The target is a DUF6894 domain-containing protein from Phyllobacterium sp. 628: MPKFRFVFHEETEREEVTDIELRDHEEALAEARRAALETIIDEVLEGNDPTRWVVRVYNDTEQLIGTIFFVDLLSSAPNPPGL

The starting binder is a 116-residue nanobody: EVKLVESGGGLVQPGGSLRLSCAASGSISIFLAVGWYRQTPGKQRDLVADIILGSITEYGDSVKGRFTISRDNTKNTVYLQMNSLKPEDTAVYYCYGESHGSKKYWGQGTQVTVSS

A model of the two together, with the target as the first chain:
Amino acid sequence: MPKFRFVFHEETEREEVTDIELRDHEEALAEARRAALETIIDEVLEGNDPTRWVVRVYNDTEQLIGTIFFVDLLSSAPNPPGL
Amino acid sequence: EVKLVESGGGLVQPGGSLRLSCAASGSISIFLAVGWYRQTPGKQRDLVADIILGSITEYGDSVKGRFTISRDNTKNTVYLQMNSLKPEDTAVYYCYGESHGSKKYWGQGTQVTVSS
């Protein structure tokens, strides 16, 4: 199974999740989007604003597959977190 | 519709420098990410450098310390300063941008050739 690396850019902090086994690039981006949505919910419940956070997805040859922009996820939500 | 046009490519000797420019036909502030990819024949495009949300910069491992990306919002232009060029840097360099909703924009490319 292909392996992926998710890199979270949390303003001044950088965190990585490595060795994520997923079927392909599409599933990797879908999983990153799902993880970003969960992170948004958790941060907003703690009173934080993760709008400028991103997740970058890399494959096992270190190619950038895509970027999930939290601002895009927040702009598509029916009610912005933090109402 | 915003268009991206690269310039500044050419032939240079190993160890030399080039500065690439990418002029946008509209405001580059619409881009969540803007930067440069490069491609050699028969290979996939590789990220060279980009600027994310106007502040976060990333570089490909093979160019770290040698290349510098910057932008000038008043000129709607993105720059790539390439120093200490190597034959392995020979490629077509593409300017790219990504806006809201994962909309992607690509320039037509500029050739950089590093050769004795």
């Amino acid at each position: 199974m292909p392996k992926f690396r998710f890199v979270f850019h949390e303003e001044t902090e950088r965190e990585e999740v490595t060795d994520i086994e997923l079927r392909d690039h599409e599933e990797a981006l879908a999983e990153a989007r799902r993880a970003a949505l969960e992170t948004i919910i958790d941060e907003v419940l703690e009173g934080n604003d993760p709008t400028r956070w991103v997740v970058r997805v890399y494959n096992d040859t270190e190619q950038l597959i895509g970027t999930i922009f939290f601002v895009d996820l927040l702009s598509s939500a029916p009610n912005p977190p933090g109402l | 519709e915003v268009k991206l046009v690269e310039s500044g490519g050419g032939l240079v000797q190993p160890g030399g420098s080039l500065r690439l420019s990418c002029a946008a036909s509209g405001s580059i502030s619409i881009f969540l990410a803007v930067g440069w990819y490069r491609q050699t024949p028969g290979k996939q495009r590789d990220l060279v450098a980009d600027i994310i949300l106007g502040s976060i910069t990333e570089y490909g491992d093979s160019v770290k310390g040698r290349f510098t990306i910057s932008r000038d919002n008043t000129k709607n232009t993105v720059y790539l300063q390439m120093n200490s060029l190597k034959p392995e840097d020979t490629a077509v360099y593409y300017c790219y941008g990504e806006s809201h909703g994962s909309k992607k924009y690509w320039g037509q490319g500029t050739q950089v050739t590093v050769s004795s």

The site spans the target's strand residues His9, Val54, Arg56, Tyr58 and Phe69, loop residues Arg52 and Gln63, and helical Val71 and Asp72. The nanobody, numbered sequentially rather than by an antibody scheme, meets the strands mainly with CDR2, Phe69 and Val71 with CDR1, and the helix with CDR3. All structures here are computed, as is every judgment of whether a swap strengthens, weakens or preserves binding. Each trial is built on and compared with the template, the best design up to that point.

The first trial, L53M in CDR2, is predicted to be advantageous. Like the leucine, Met53 packs against the target's Arg52, Val54 and Phe69 and makes a backbone hydrogen bond to Arg52, while the binder's Ile52 trades Phe69 for Val54. The contacts hardly explain the gain, though a flexible, unbranched chain may fit more easily. Met53 joins the template.

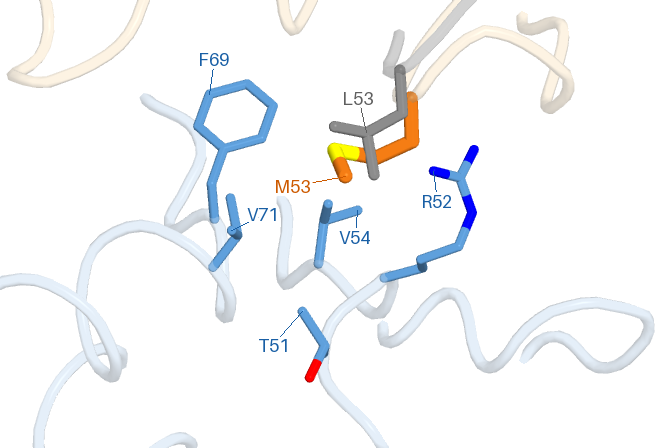
L53M near target Arg52, Val54 and Phe69, with the old side chain gray, the new one orange and target residues blue. Only one of the repeated predictions is pictured each time, with dashes for its possible hydrogen bonds; the text follows the consensus of the predictions, so the two can differ.

D50G, also in CDR2, is predicted to be severely damaging. The binder's Asp50 forms a salt bridge with target Arg56, and with glycine the complex cannot be modelled reliably. That charge pair is probably an anchor, although glycine may also loosen the backbone.

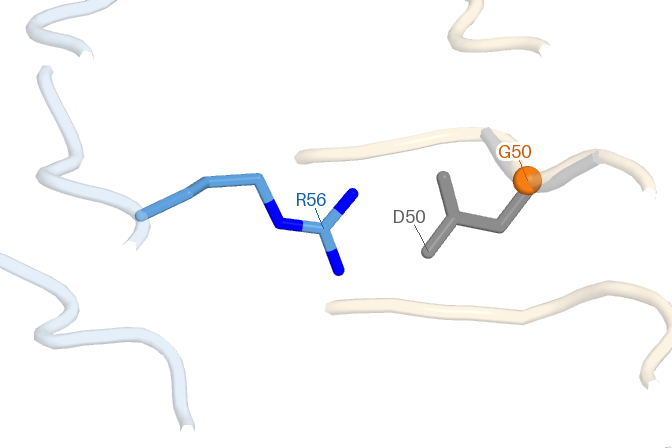
D50G, overlaid on the template's pose, with target Arg56.

For E98A in CDR3, the prediction is heavy damage. Glu98 lies against target Phe69, whereas alanine makes no consistent contact, and the binder's Glu58 stops packing on target His9. The glutamate's methylenes likely help cover the aromatic ring.

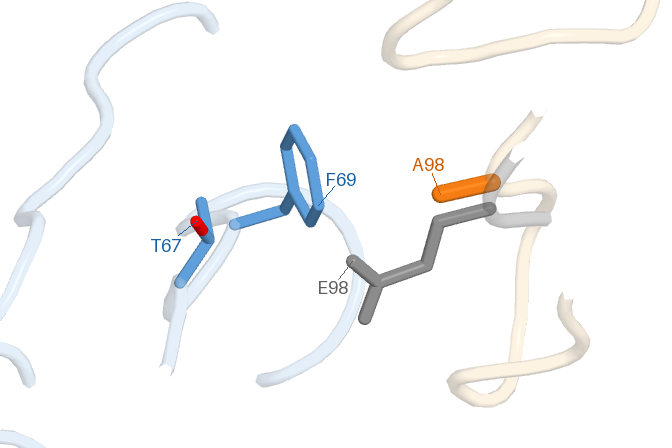
E98A beside target Thr67 and Phe69.

The CDR2 pair I52L/E58D is predicted to be advantageous. Position 52 keeps target Arg56 and exchanges Val54 for Phe69. The shorter Asp58 gives up glutamate's contacts with target His9 and Arg14 but retains the salt bridge to Arg56 and the hydrogen bond to Tyr58. Nearby, the binder's Met53 reaches Val71, Ile56 reaches Glu11, and Ser55 hydrogen bonds to Arg52. The loop may be seated better, though neither swap can take the credit alone. Both are carried forward.

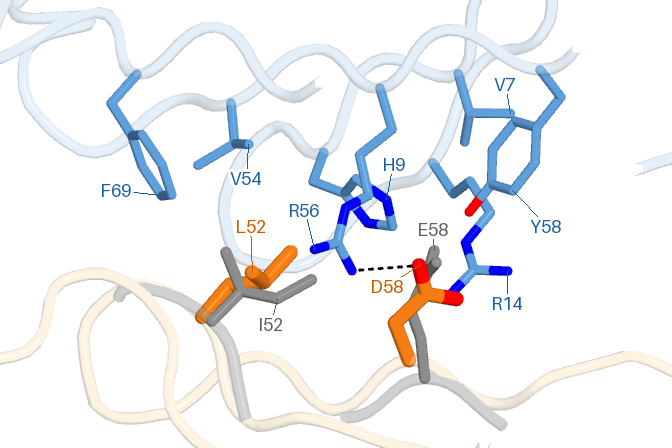
I52L/E58D among target His9, Arg14, Val54, Arg56, Tyr58 and Phe69.

With M53F/D58E, predicted binding suffers badly. Phe53 keeps all of methionine's partners, but Glu58 engages target His9 instead of Arg56 and Tyr58. The binder also loses Ser55's hydrogen bond and Ile56's packing on His9. Glutamate served in earlier templates, so the rigid ring may share the blame.

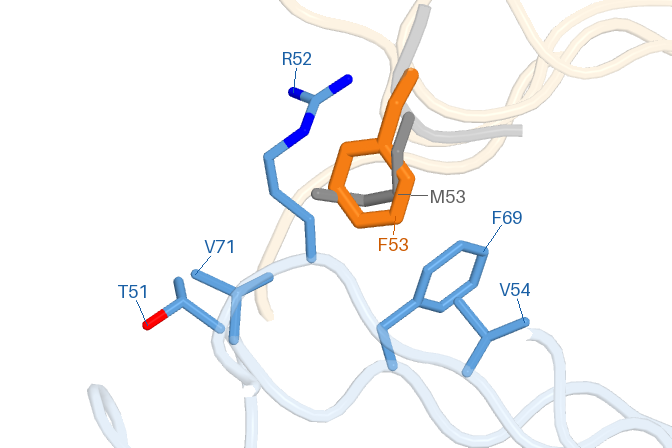
M53F with target Arg52, Val54, Phe69 and Val71.

L32F in CDR1 is predicted to be strongly damaging. Leu32 rests on the target's Phe69 and Val71, and the variant finds no dependable binding mode. Phenylalanine is just as suited to a nonpolar patch, so its bulk or shape is the likely problem.

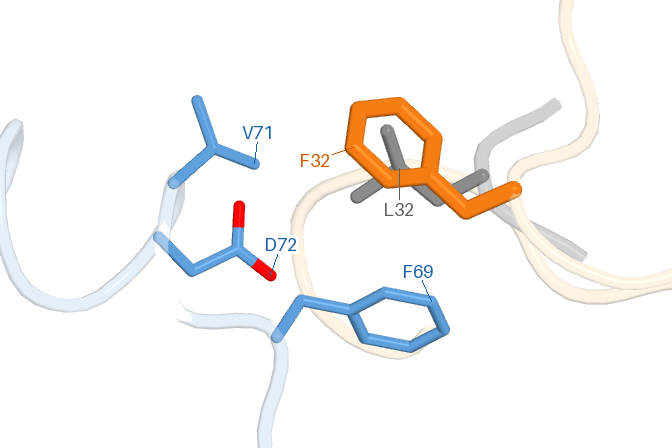
L32F facing target Phe69, Val71 and Asp72.

Severe damage is also the prediction for L52F/D58A, whose placement on the target becomes uncertain. A ring replaces the leucine that packs on target Arg56 and Phe69, while alanine can bond to neither Arg56 nor Tyr58. Either change could be responsible.

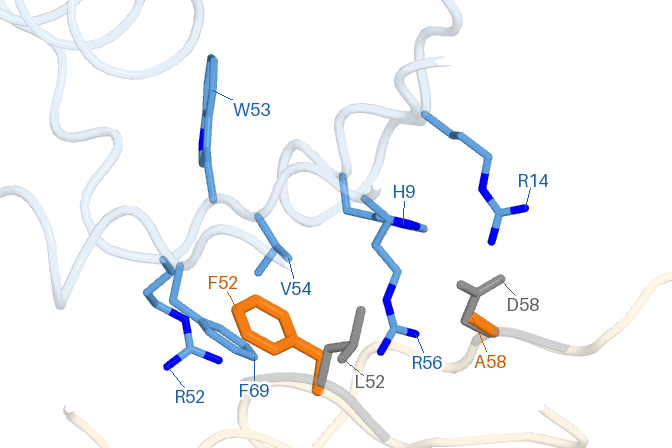
L52F/D58A, superposed on the template's pose, near target Arg14, Val54, Arg56 and Phe69.

L52I/H100Y is predicted to be damaging. Ile52 keeps leucine's partners and adds target Val54. In CDR3, Tyr100 packs on the target's Val71 and Asp72 but lacks histidine's hydrogen bond to Asp72. The binder's Ser55 and Ile56 also let go of Arg52 and Glu11, respectively, so the cost could come from either loop.

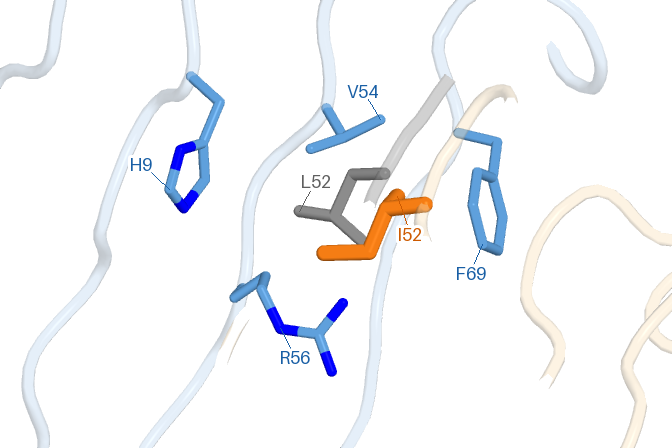
L52I with target His9, Val54, Arg56 and Phe69.

L32I/G101A brings a large predicted loss. Ile32 holds target Phe69 but misses Val71, and Ala101 only grazes Asp72, to which the glycine's backbone was hydrogen bonded. The binder's Glu98 comes off Phe69 too. Together the swaps seem to loosen the grip around the target's helix.

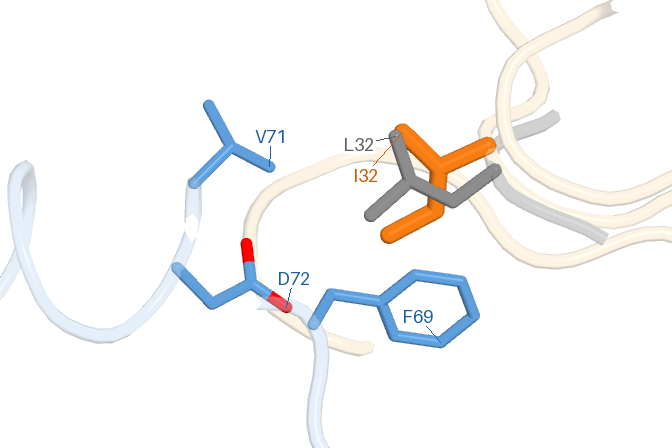
L32I next to target Phe69, Val71 and Asp72.

The L32V/L52Q trial is predicted to be very damaging, and no credible complex emerges. Valine shortens one leucine and glutamine makes the other polar. Both leucines touch target Phe69, so its hydrophobic cover is plausibly weakened from two sides.

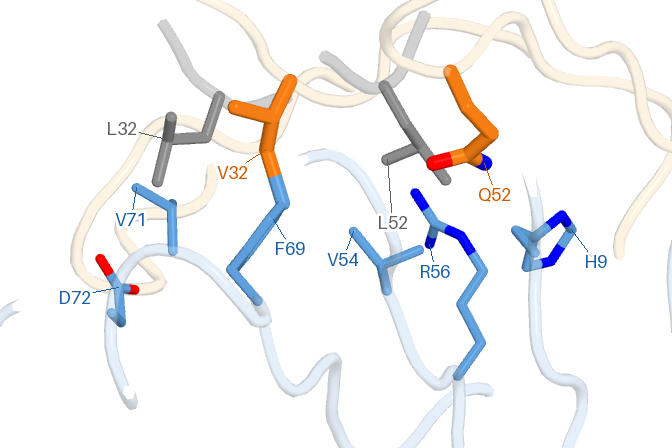
L32V/L52Q around target Val54, Arg56, Phe69 and Val71.

S55I/D58N in CDR2 is likewise predicted to do major damage, leaving the binding orientation unresolved. Isoleucine lacks the hydroxyl with which serine can bond to target Arg52, and asparagine lacks the charge that pairs with Arg56. The two effects cannot be separated.

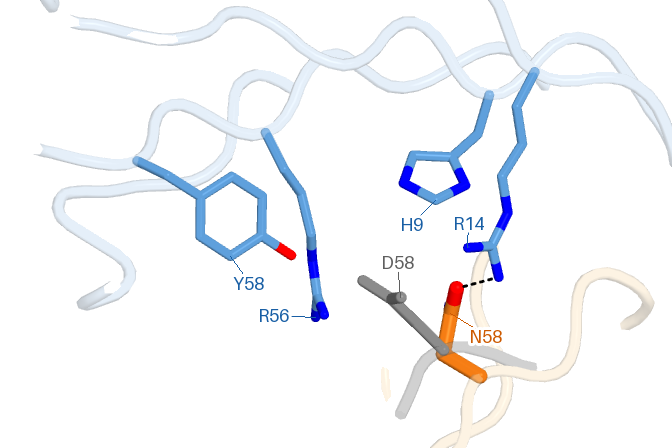
D58N with target His9, Arg14, Arg56 and Tyr58.

On its own, G101S is predicted to be damaging. The backbone hydrogen bond to target Asp72 survives, and the only contact lost is that of the binder's Ser55 with Arg52. This explains little; perhaps CDR3 favors a conformation that glycine adopts more readily.

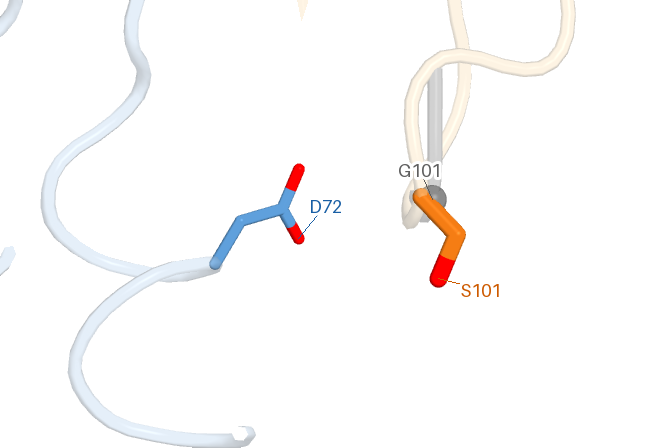
G101S beside target Asp72.

The prediction for E98I is severe damage. Isoleucine might seem a natural partner for target Phe69, yet the glutamate's packing gives way to a complex that cannot be placed with confidence. Hydrophobicity appears insufficient here, and length or charge may matter.

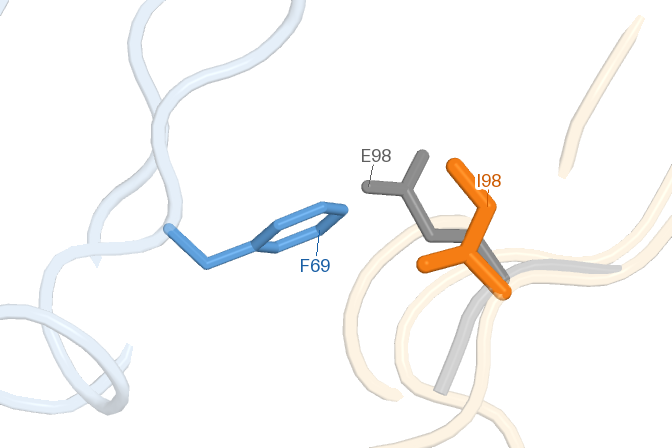
E98I, laid onto the template's pose, with target Phe69.

H100R is predicted to be advantageous. Histidine packs on target Val71 and hydrogen bonds to Asp72. Arginine packs on both, forms a salt bridge with Asp72, hydrogen bonds to the backbone of Val71, Leu74 and Ala77, and both packs against and bonds to Asn79. Its long chain and multiple donors seem well matched to the carbonyls where the helix runs into the C-terminal tail. The binder's Met53 now touches Pro80 and Leu83 of that tail, and framework Arg71 bonds to the backbone of target Gly82. Ser55's hydrogen bond disappears, suggesting it is dispensable. Arg100 enters the template.

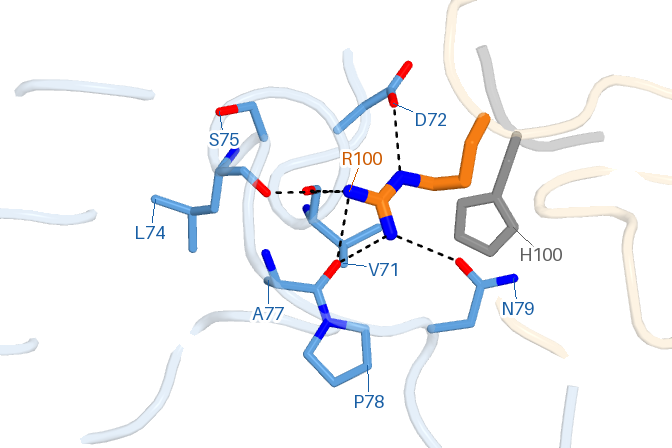
H100R with target Val71, Asp72, Leu74, Ala77 and Asn79.

L52T is predicted to be highly damaging. Where leucine packs on target Arg56 and Phe69, the smaller, more polar threonine merely brushes them and Val54. The nanobody shifts, and although its Asp58 gains packing on Arg56, Met53 loses Arg52, Val54 and Phe69. Position 52 seems to brace its neighbor.

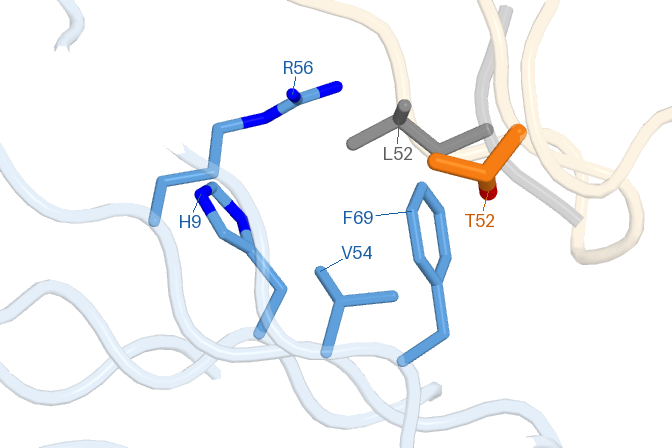
L52T near target His9, Val54, Arg56 and Phe69.

For L32F/E98D, the predicted damage is again large, with no trustworthy docking arrangement. Both original residues pack on target Phe69. Aspartate keeps the charge with less reach, but since L32F was already very costly alone, little can be inferred about Asp98.

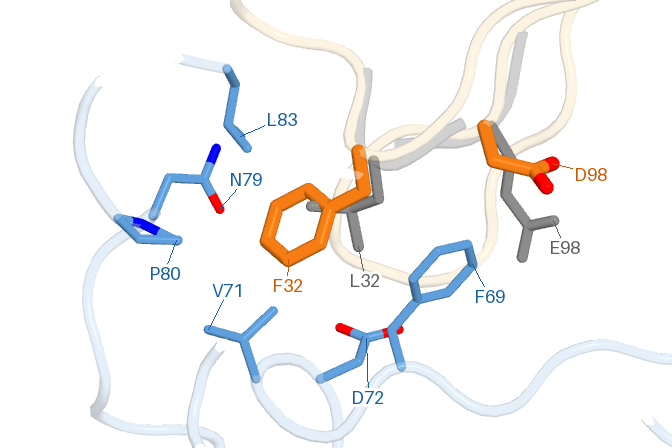
L32F/E98D, overlaid on the template's pose, near target Phe69, Val71 and Asp72.

L52Q alone is predicted to be severely damaging, and the model settles on no clear pose. Glutamine is close to leucine in size, which suggests that the spot between target Arg56 and Phe69 needs a nonpolar side chain. It also means the earlier L32V/L52Q result says little about valine.

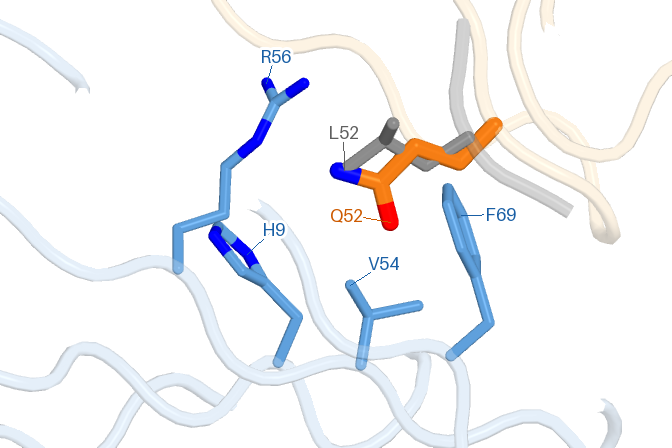
L52Q, superposed on the template's pose, with target Val54, Arg56 and Phe69.

I56H in CDR2 is predicted to be strongly damaging. Isoleucine packs on target His9 and Glu11, while histidine keeps only His9. The binder's Leu52 picks up His9 and Arg100 bonds to Ser75, but Met53 loses Val71, Pro80 and Leu83. The polar ring may disturb CDR2 enough to undo that packing.

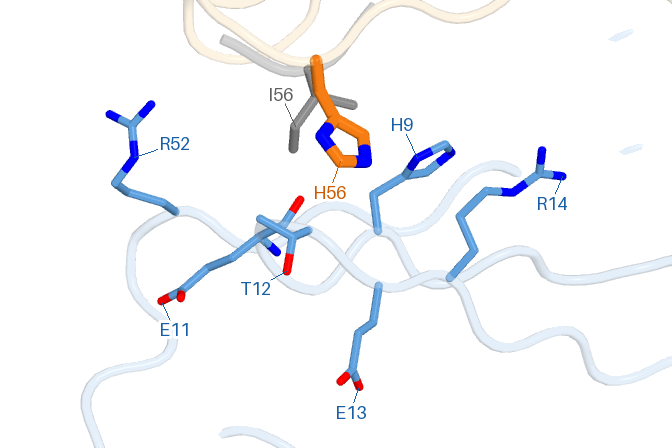
I56H among target His9, Glu11, Arg14 and Arg52.

The best design overall carries I52L/L53M/E58D/H100R. Its interface is modelled with confidence, and it is predicted to bind far better than the starting nanobody: EVKLVESGGGLVQPGGSLRLSCAASGSISIFLAVGWYRQTPGKQRDLVADILMGSITDYGDSVKGRFTISRDNTKNTVYLQMNSLKPEDTAVYYCYGESRGSKKYWGQGTQVTVSS

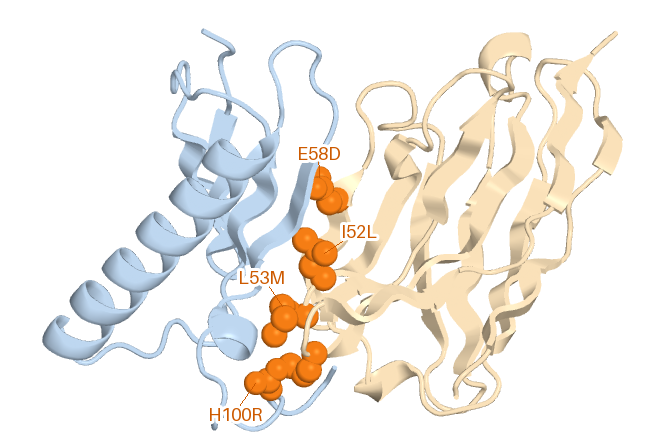
The final complex, with the target pale blue, the binder pale orange and the side chains that differ from the start as orange spheres.

The predictions favor a binder that surrounds the target's Phe69 and Val71 with well-fitted side chains: leucine at 32, leucine or possibly isoleucine at 52, flexible methionine at 53, and glutamate at 98, where neither alanine nor isoleucine substitutes. Target Arg56 is best met by acids, Asp50 and Asp58, though the swaps at 58 were only tried alongside others. The binder's Ile56 suits target His9 and Glu11. At target Asp72 and the backbone beyond it, the predictions prefer arginine at binder position 100, followed by glycine at 101. They argue against removing the acids, putting polar residues at 52 or histidine at 56, and adding a side chain at 101. Phenylalanine is disfavored at 32 and, less certainly, at 52 and 53.